Shaping a minibinder against a LysR substrate-binding domain

How can a small protein cover a surface where oily side chains lie among charged and polar ones? It has to shield the first kind from water without leaving the second short of partners. That is the problem posed by this site on a LysR substrate-binding domain-containing protein from an unclassified Sphingobacterium.

Target sequence: MENGKLDLGIMRAPIYSNELLTTPLFEDPMVIVGPSQVEFNSINFFNESFISFNQKYASEYHRLVINTCNRMGFEPKIVHQSNSMSSILELVAQGLGLAVVPYSTIKQYPHLNLKIMKLEIMDSKTEVILVSNIKSKNSALGEFIACIQKEYIDFNAS

Starting binder sequence: MKTLTLVVIIDENGKIKVYKGEEAEKVIKEIAEELGVEEEELDSDFDKQLKIAMKKNPGYQFFVFTFLN

The predicted pose of the binder on its target:
Amino acid sequence: MENGKLDLGIMRAPIYSNELLTTPLFEDPMVIVGPSQVEFNSINFFNESFISFNQKYASEYHRLVINTCNRMGFEPKIVHQSNSMSSILELVAQGLGLAVVPYSTIKQYPHLNLKIMKLEIMDSKTEVILVSNIKSKNSALGEFIACIQKEYIDFNAS
Amino acid sequence: MKTLTLVVIIDENGKIKVYKGEEAEKVIKEIAEELGVEEEELDSDFDKQLKIAMKKNPGYQFFVFTFLN
Repeated sequence: MENGKLDLGIMRAPIYSNELLTTPLFEDPMVIVGPSQVEFNSINFFNESFISFNQKYASEYHRLVINTCNRMGFEPKIVHQSNSMSSILELVAQGLGLAVVPYSTIKQYPHLNLKIMKLEIMDSKTEVILVSNIKSKNSALGEFIACIQKEYIDFNAS
Repeated sequence: MKTLTLVVIIDENGKIKVYKGEEAEKVIKEIAEELGVEEEELDSDFDKQLKIAMKKNPGYQFFVFTFLN
């Protein structure tokens, strides 16, 4: 490590490389997002329209969405497929449907008035990972990883 | 739904400082002012955070995370 800086990346799993180490940091759960006035407490998901990514371009994400809904006990009625997260969330904010998205993506669009439903499904998550060079000789990297993991554990325990 | 904002700073000497909740929000404001960017840009996806850090090149590294439970 030169000048106190760590050489690392943070991204969503998975990646495949013989030259990179991946270390899990925390989980990024999938949520259902709807327009600001939606009443999730009384909703019947079988009656709702969903907006998702075009499955041709994002097959793993599409599979995660379908599996998430199936584990909640329904099959989503996907009425529109979009090529961008911004388009999906804009359509949701306009009241044209619901969407299943990773929670962290919503922070990228703070101008949209959205309502979020947390899902209580263990396997409906993306994993946020630290990516580092397998050849890295950086003792501070372990401390960085440990502090994030500890804070996440503490957050979930409280 | 419960959330927590976490800010991790690695200073020029490699010392790690962790801020959470209200302290993290305050630190985000201070970094945004220092770097001449909007707070929302710092509390953004990881690619945007990295681009800002590379462009502005402060003497420290910063990482903003949001936990949801």

All structures and binding outcomes here are computed, and none has been checked by experiment. The 69-residue binder meets the target mainly through three strands, helped by a helix and loops. Each variant is made from the working design, the best so far, and compared with it.

What happens with L6D, in the binder's first strand?

Prediction: L6D is computed to be strongly unfavorable. Binder Leu6 rests against target Glu151, whereas the aspartate variant has no reliable placement. A nonpolar side chain of leucine's shape may suit this spot, and an acid could also repel the glutamate.

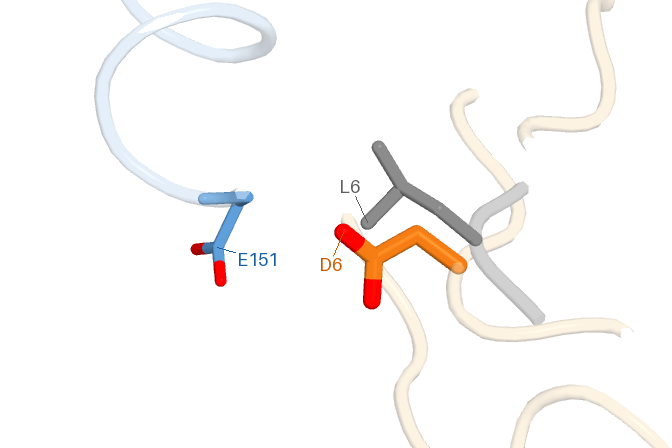
L6D overlaid on the earlier pose near target Glu151, with the old side chain gray, the new one orange and target residues blue. Dashes in these pictures mark polar contacts in a single prediction; the text goes by what most predictions agree on, which may be fewer bonds.

How does I16A, in the second strand, fare?

Prediction: It comes out far behind. Binder Ile16 lies against target Glu143 and Phe144, and with alanine the modelled complex becomes uncertain. A lone methyl group probably leaves too much of the phenyl ring uncovered.

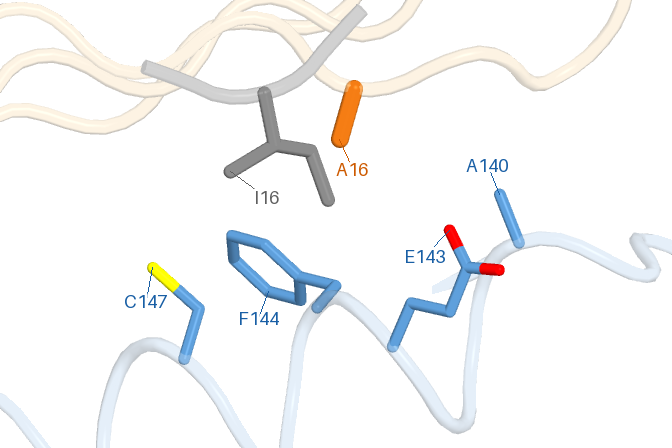
I16A with target Ala140, Glu143, Phe144 and Cys147.

What about L6T together with T66R, in the third strand?

Prediction: The pair is predicted to impair binding severely. Binder Leu6 touches target Glu151, and binder Thr66 hydrogen-bonds to target Lys107, but the variant finds no dependable position. Threonine may fill leucine's space poorly, or arginine may repel the lysine; the effects cannot be separated.

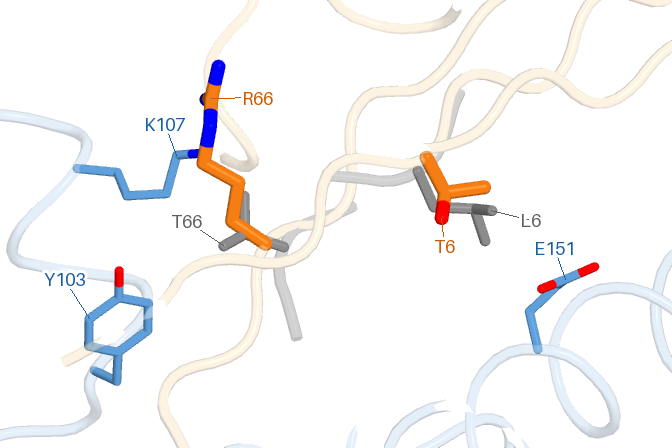
L6T and T66R overlaid on the earlier pose, with target Tyr103, Lys107 and Glu151.

What does a large aromatic ring do, as in L6W?

Prediction: This variant falls far behind. No trustworthy arrangement succeeds the one in which binder Leu6 meets target Glu151. Tryptophan is hydrophobic too, so size and shape seem to matter, perhaps for the binder's own fold as well.

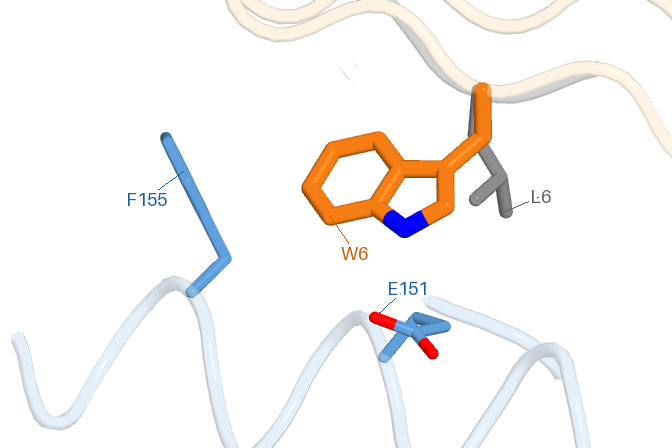
L6W overlaid on the earlier pose, with target Glu151 and Phe155.

And L68M, near the end of the third strand?

Prediction: L68M is predicted to improve binding, and it enters the working design. Binder Met68 keeps leucine's contacts with target Pro29 and Tyr103 and also reaches Lys118. Its longer, unbranched chain plausibly bends to follow this surface.

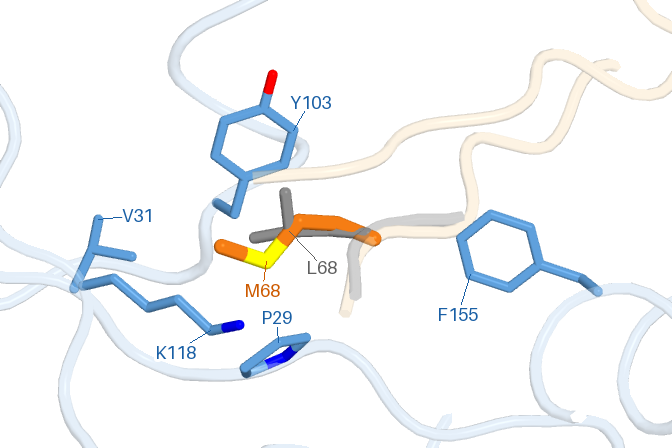
L68M with target Pro29, Val31, Tyr103, Lys118 and Phe155.

What follows from E12N in a loop and K20E in the second strand?

Prediction: Together they are computed to be highly unfavorable, with no clear docking position. Binder Glu12 only grazes target Asn3 and Gly4, while binder Lys20 forms a salt bridge with target Glu151. Turning that attraction into repulsion is the likelier cause, though neither replacement is tested alone.

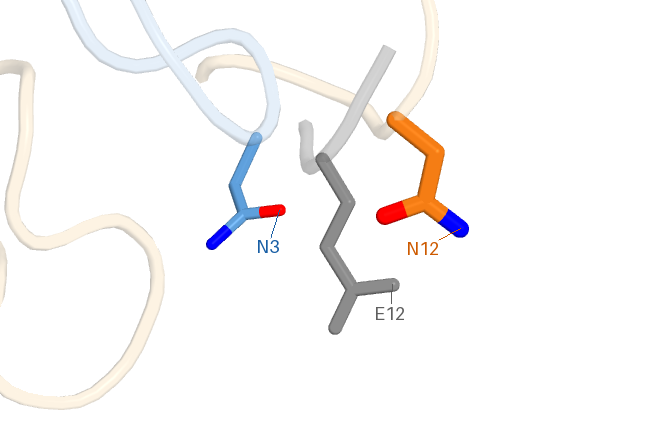
E12N overlaid on the earlier pose, with target Asn3.

How is F65V received in the middle of the third strand?

Prediction: It comes out behind. Binder Phe65 spans target Ile10, Phe26 and Ile148, but valine reaches only Phe26. Other contacts go too, including that of binder Phe63 with target Leu8. This hydrophobic patch appears to need the ring's reach.

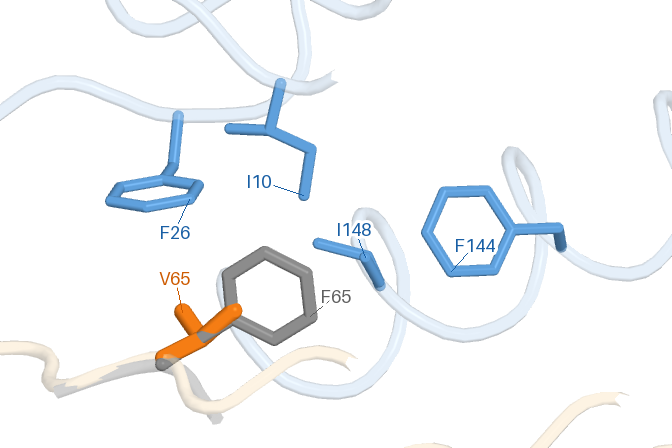
F65V with target Ile10, Phe26, Phe144 and Ile148.

What if T5W in the first strand accompanies E12Y?

Prediction: Modelled binding is greatly impaired. In the working design, binder Thr5 hydrogen-bonds to target Lys107 and binder Glu12 skims target Asn3 and Gly4. The new rings may be hard to accommodate, but the variant's placement is too doubtful to show why it suffers.

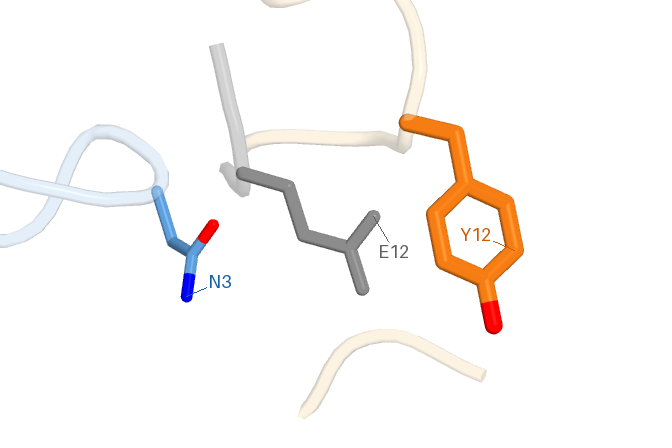
E12Y overlaid on the earlier pose, with target Asn3.

What comes of Q61Y and M68K, at opposite ends of the third strand?

Prediction: The combination lands far behind, without a credible bound arrangement. Binder Gln61 hydrogen-bonds to the backbone of target Leu6, and binder Met68 lies against target Pro29, Tyr103 and Lys118. Tyrosine may forfeit that bond, and lysine may bring like charges together; either could be responsible.

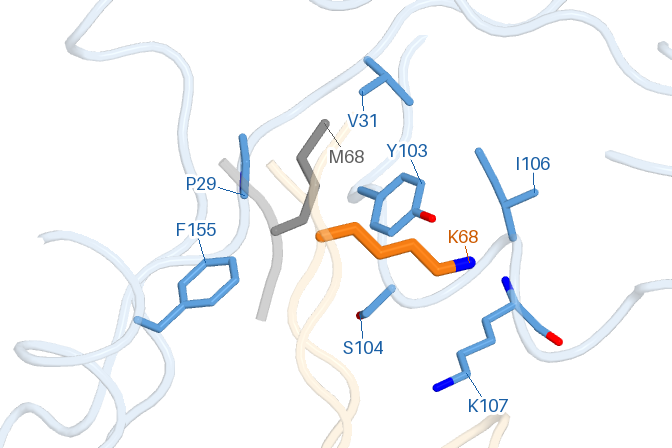
M68K overlaid on the earlier pose, with target residues including Pro29, Tyr103 and Lys107.

Does the loop replacement S44L change anything?

Prediction: S44L is computed to be roughly neutral and is not kept. Binder Ser44 sits against target Gln108, which leucine hardly brushes, and binder Asn57 loses its hydrogen bond to target Lys5. The added hydrocarbon apparently finds nothing to cover.

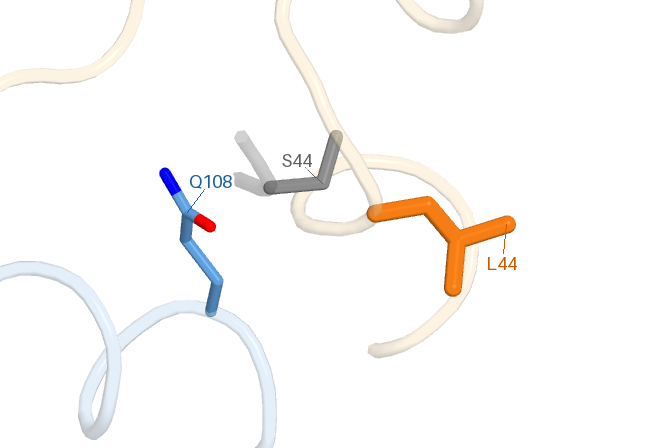
S44L with target Gln108.

Where does L6E leave the design?

Prediction: L6E leaves it far behind. In the working design, binder Leu6 touches target Ile148 as well as Glu151; with glutamate, no pose can be trusted. Charge repulsion may contribute, but the variants at this position collectively suggest a need for nonpolar bulk of leucine's size.

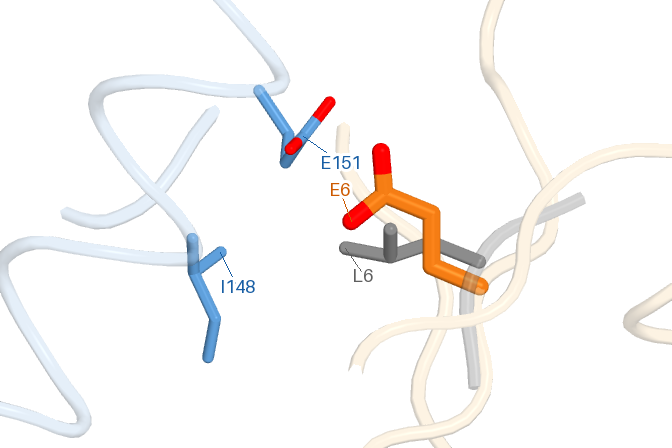
L6E overlaid on the earlier pose, with target Ile148 and Glu151.

What is the effect of adding a hydroxyl in the third strand with F63Y?

Prediction: Expected binding is about unchanged, and phenylalanine stays. Either ring at binder position 63 covers target Leu8, Ile10 and Phe144, while contacts elsewhere are both gained and lost. The shared ring seems to do the work.

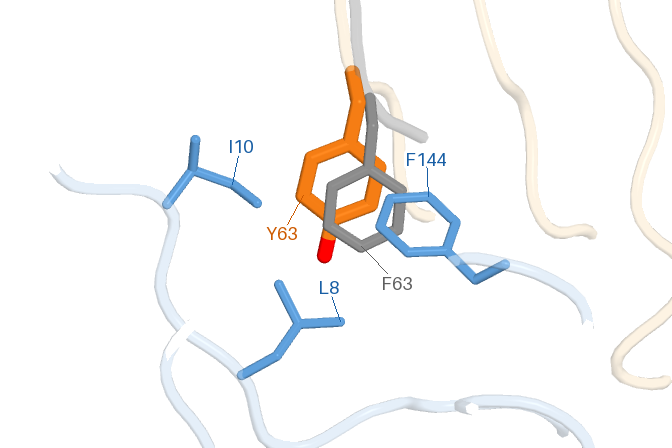
F63Y with target Leu8, Ile10 and Phe144.

How do S44G in the loop and F46W in the adjoining helix fare together?

Prediction: They come out far ahead, and both join the working design. Where binder Ser44 simply touches target Gln108, Gly44 hydrogen-bonds to it through the binder's backbone. Binder Trp46 retains phenylalanine's contacts with target Ile10 and Val128 and adds Met11 and Arg12. A more pliable loop and a broader ring may both help, despite the loss of the bond from binder Thr5 to target Lys107.

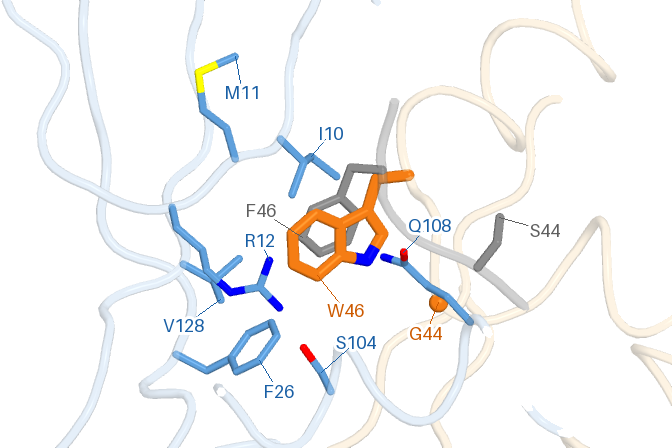
S44G and F46W with target residues including Ile10, Met11, Arg12, Gln108 and Val128.

What if G44S restores the serine while binder Trp46 stays?

Prediction: The reversal is computed to be unfavorable. The backbone bond to target Gln108 disappears, and serine makes no lasting contact, although Trp46 now also touches target Lys107 and Pro110. Glycine therefore contributes alongside tryptophan, probably by allowing a backbone shape that other residues resist.

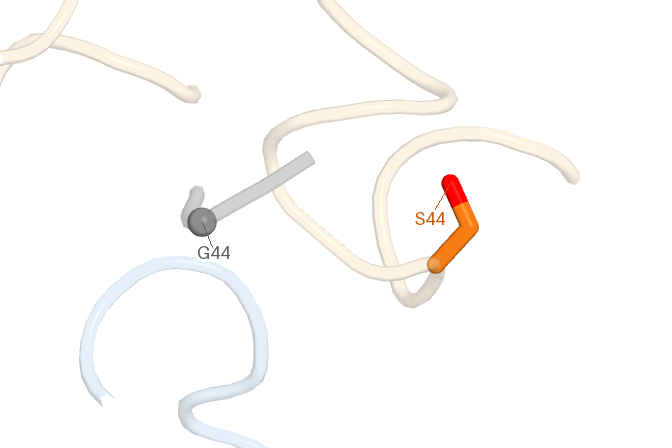
G44S, with the earlier binder overlaid on the new pose.

What do K2R and V18I do in the first and second strands?

Prediction: They come out about level and are not adopted. Binder Arg2 keeps lysine's hold on target Phe155 and a hydrogen bond to Ser158, but loses the bond to that serine's backbone. Binder Ile18 meets target Cys147 and Glu151 as valine does. Similar chemistry seems to give a similar fit.

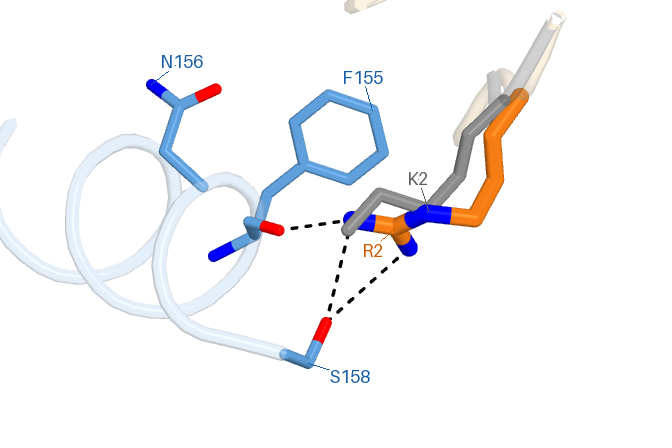
K2R with target Phe155, Asn156 and Ser158.

How about E12T with G14Y, in the second strand?

Prediction: This pair is predicted to impair binding. Binder position 12 only grazes target Gly4 either way. Binder Gly14 scarcely reaches target Ala140, whereas tyrosine lies against it and against target Gly4, Lys5 and Leu6. Elsewhere, binder Val8, Val18 and Glu40 lose target Cys147, Glu151 and Pro110, respectively, so the local gain may cost fit across the interface.

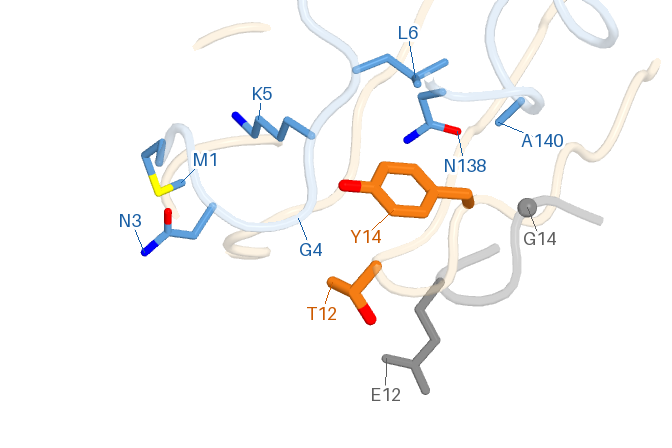
E12T and G14Y with target residues including Gly4, Lys5, Leu6 and Ala140.

What results from T3I in the first strand plus M68F?

Prediction: The result is computed to be unfavorable. Binder position 3 touches target Tyr103 before and after, and binder Phe68 adds target Val31 to methionine's contacts. Among the losses, binder Met1 parts from target Tyr103. A rigid ring may displace its neighbors, but isoleucine could share the blame.

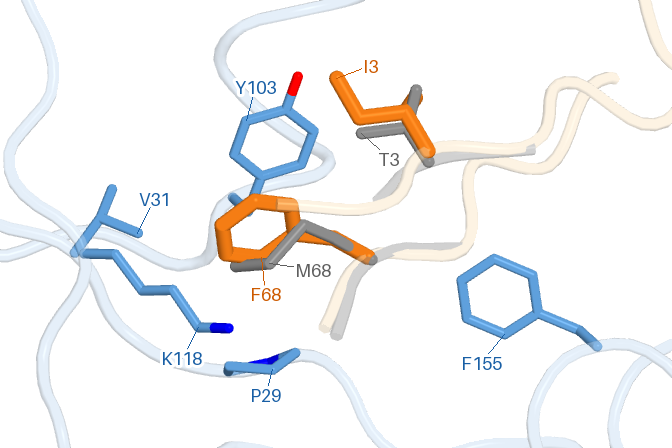
T3I and M68F with target Pro29, Val31, Tyr103, Lys118 and Phe155.

What happens with L4F in the first strand and L50V in the second helix?

Prediction: The variant comes out behind. Binder Phe4 meets target Phe155 just as leucine does, while shortening binder Leu50 gives up its contact with target Leu8. That lost hydrophobic packing is a plausible cause, though it is not isolated.

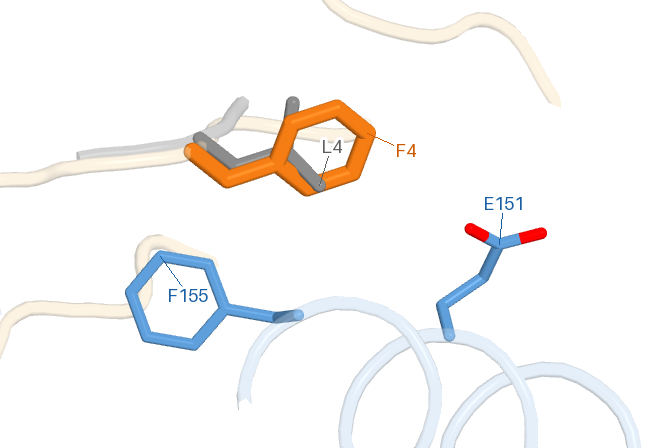
L4F with target Glu151 and Phe155.

The best design overall carries S44G, F46W and L68M, and comes out far ahead of the start in the prediction, with a confidently modelled interface.

Final binder sequence: MKTLTLVVIIDENGKIKVYKGEEAEKVIKEIAEELGVEEEELDGDWDKQLKIAMKKNPGYQFFVFTFMN

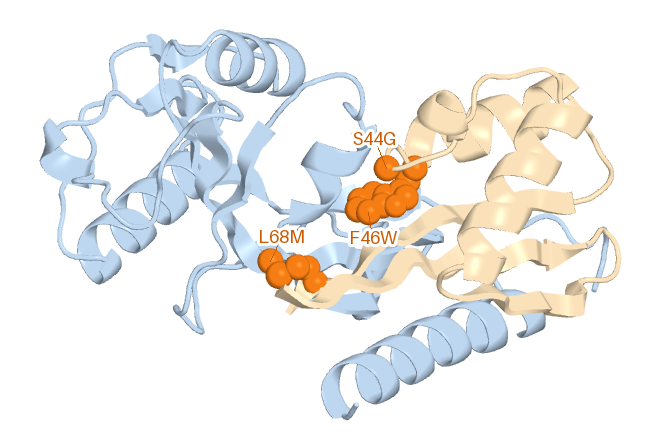
The final complex, with the target pale blue, the binder pale orange and side chains that differ from the start as orange spheres.

What, then, does this target want? The predictions favor an aromatic row, binder Phe63, Phe65 and Phe67, across the surface formed by target Leu8, Ile10, Phe26, Phe144, Ile148 and Phe155, with tyrosine tolerated at binder position 63. Beside it they favor medium-sized aliphatic side chains at binder Leu6 and Ile16, a flexible methionine at 68, and glycine at 44 paired with tryptophan at 46. Binder Lys20 opposite target Glu151, and binder Gln61 at the target backbone, look worth keeping, though that evidence comes from paired replacements.

The predictions argue against an acid or a bulky ring at binder position 6, against shrinking positions 16 and 65, and against restoring serine at 44. They also caution against adding rings merely to touch more of the target, since a variant can gain contacts locally and still fit less well as a whole.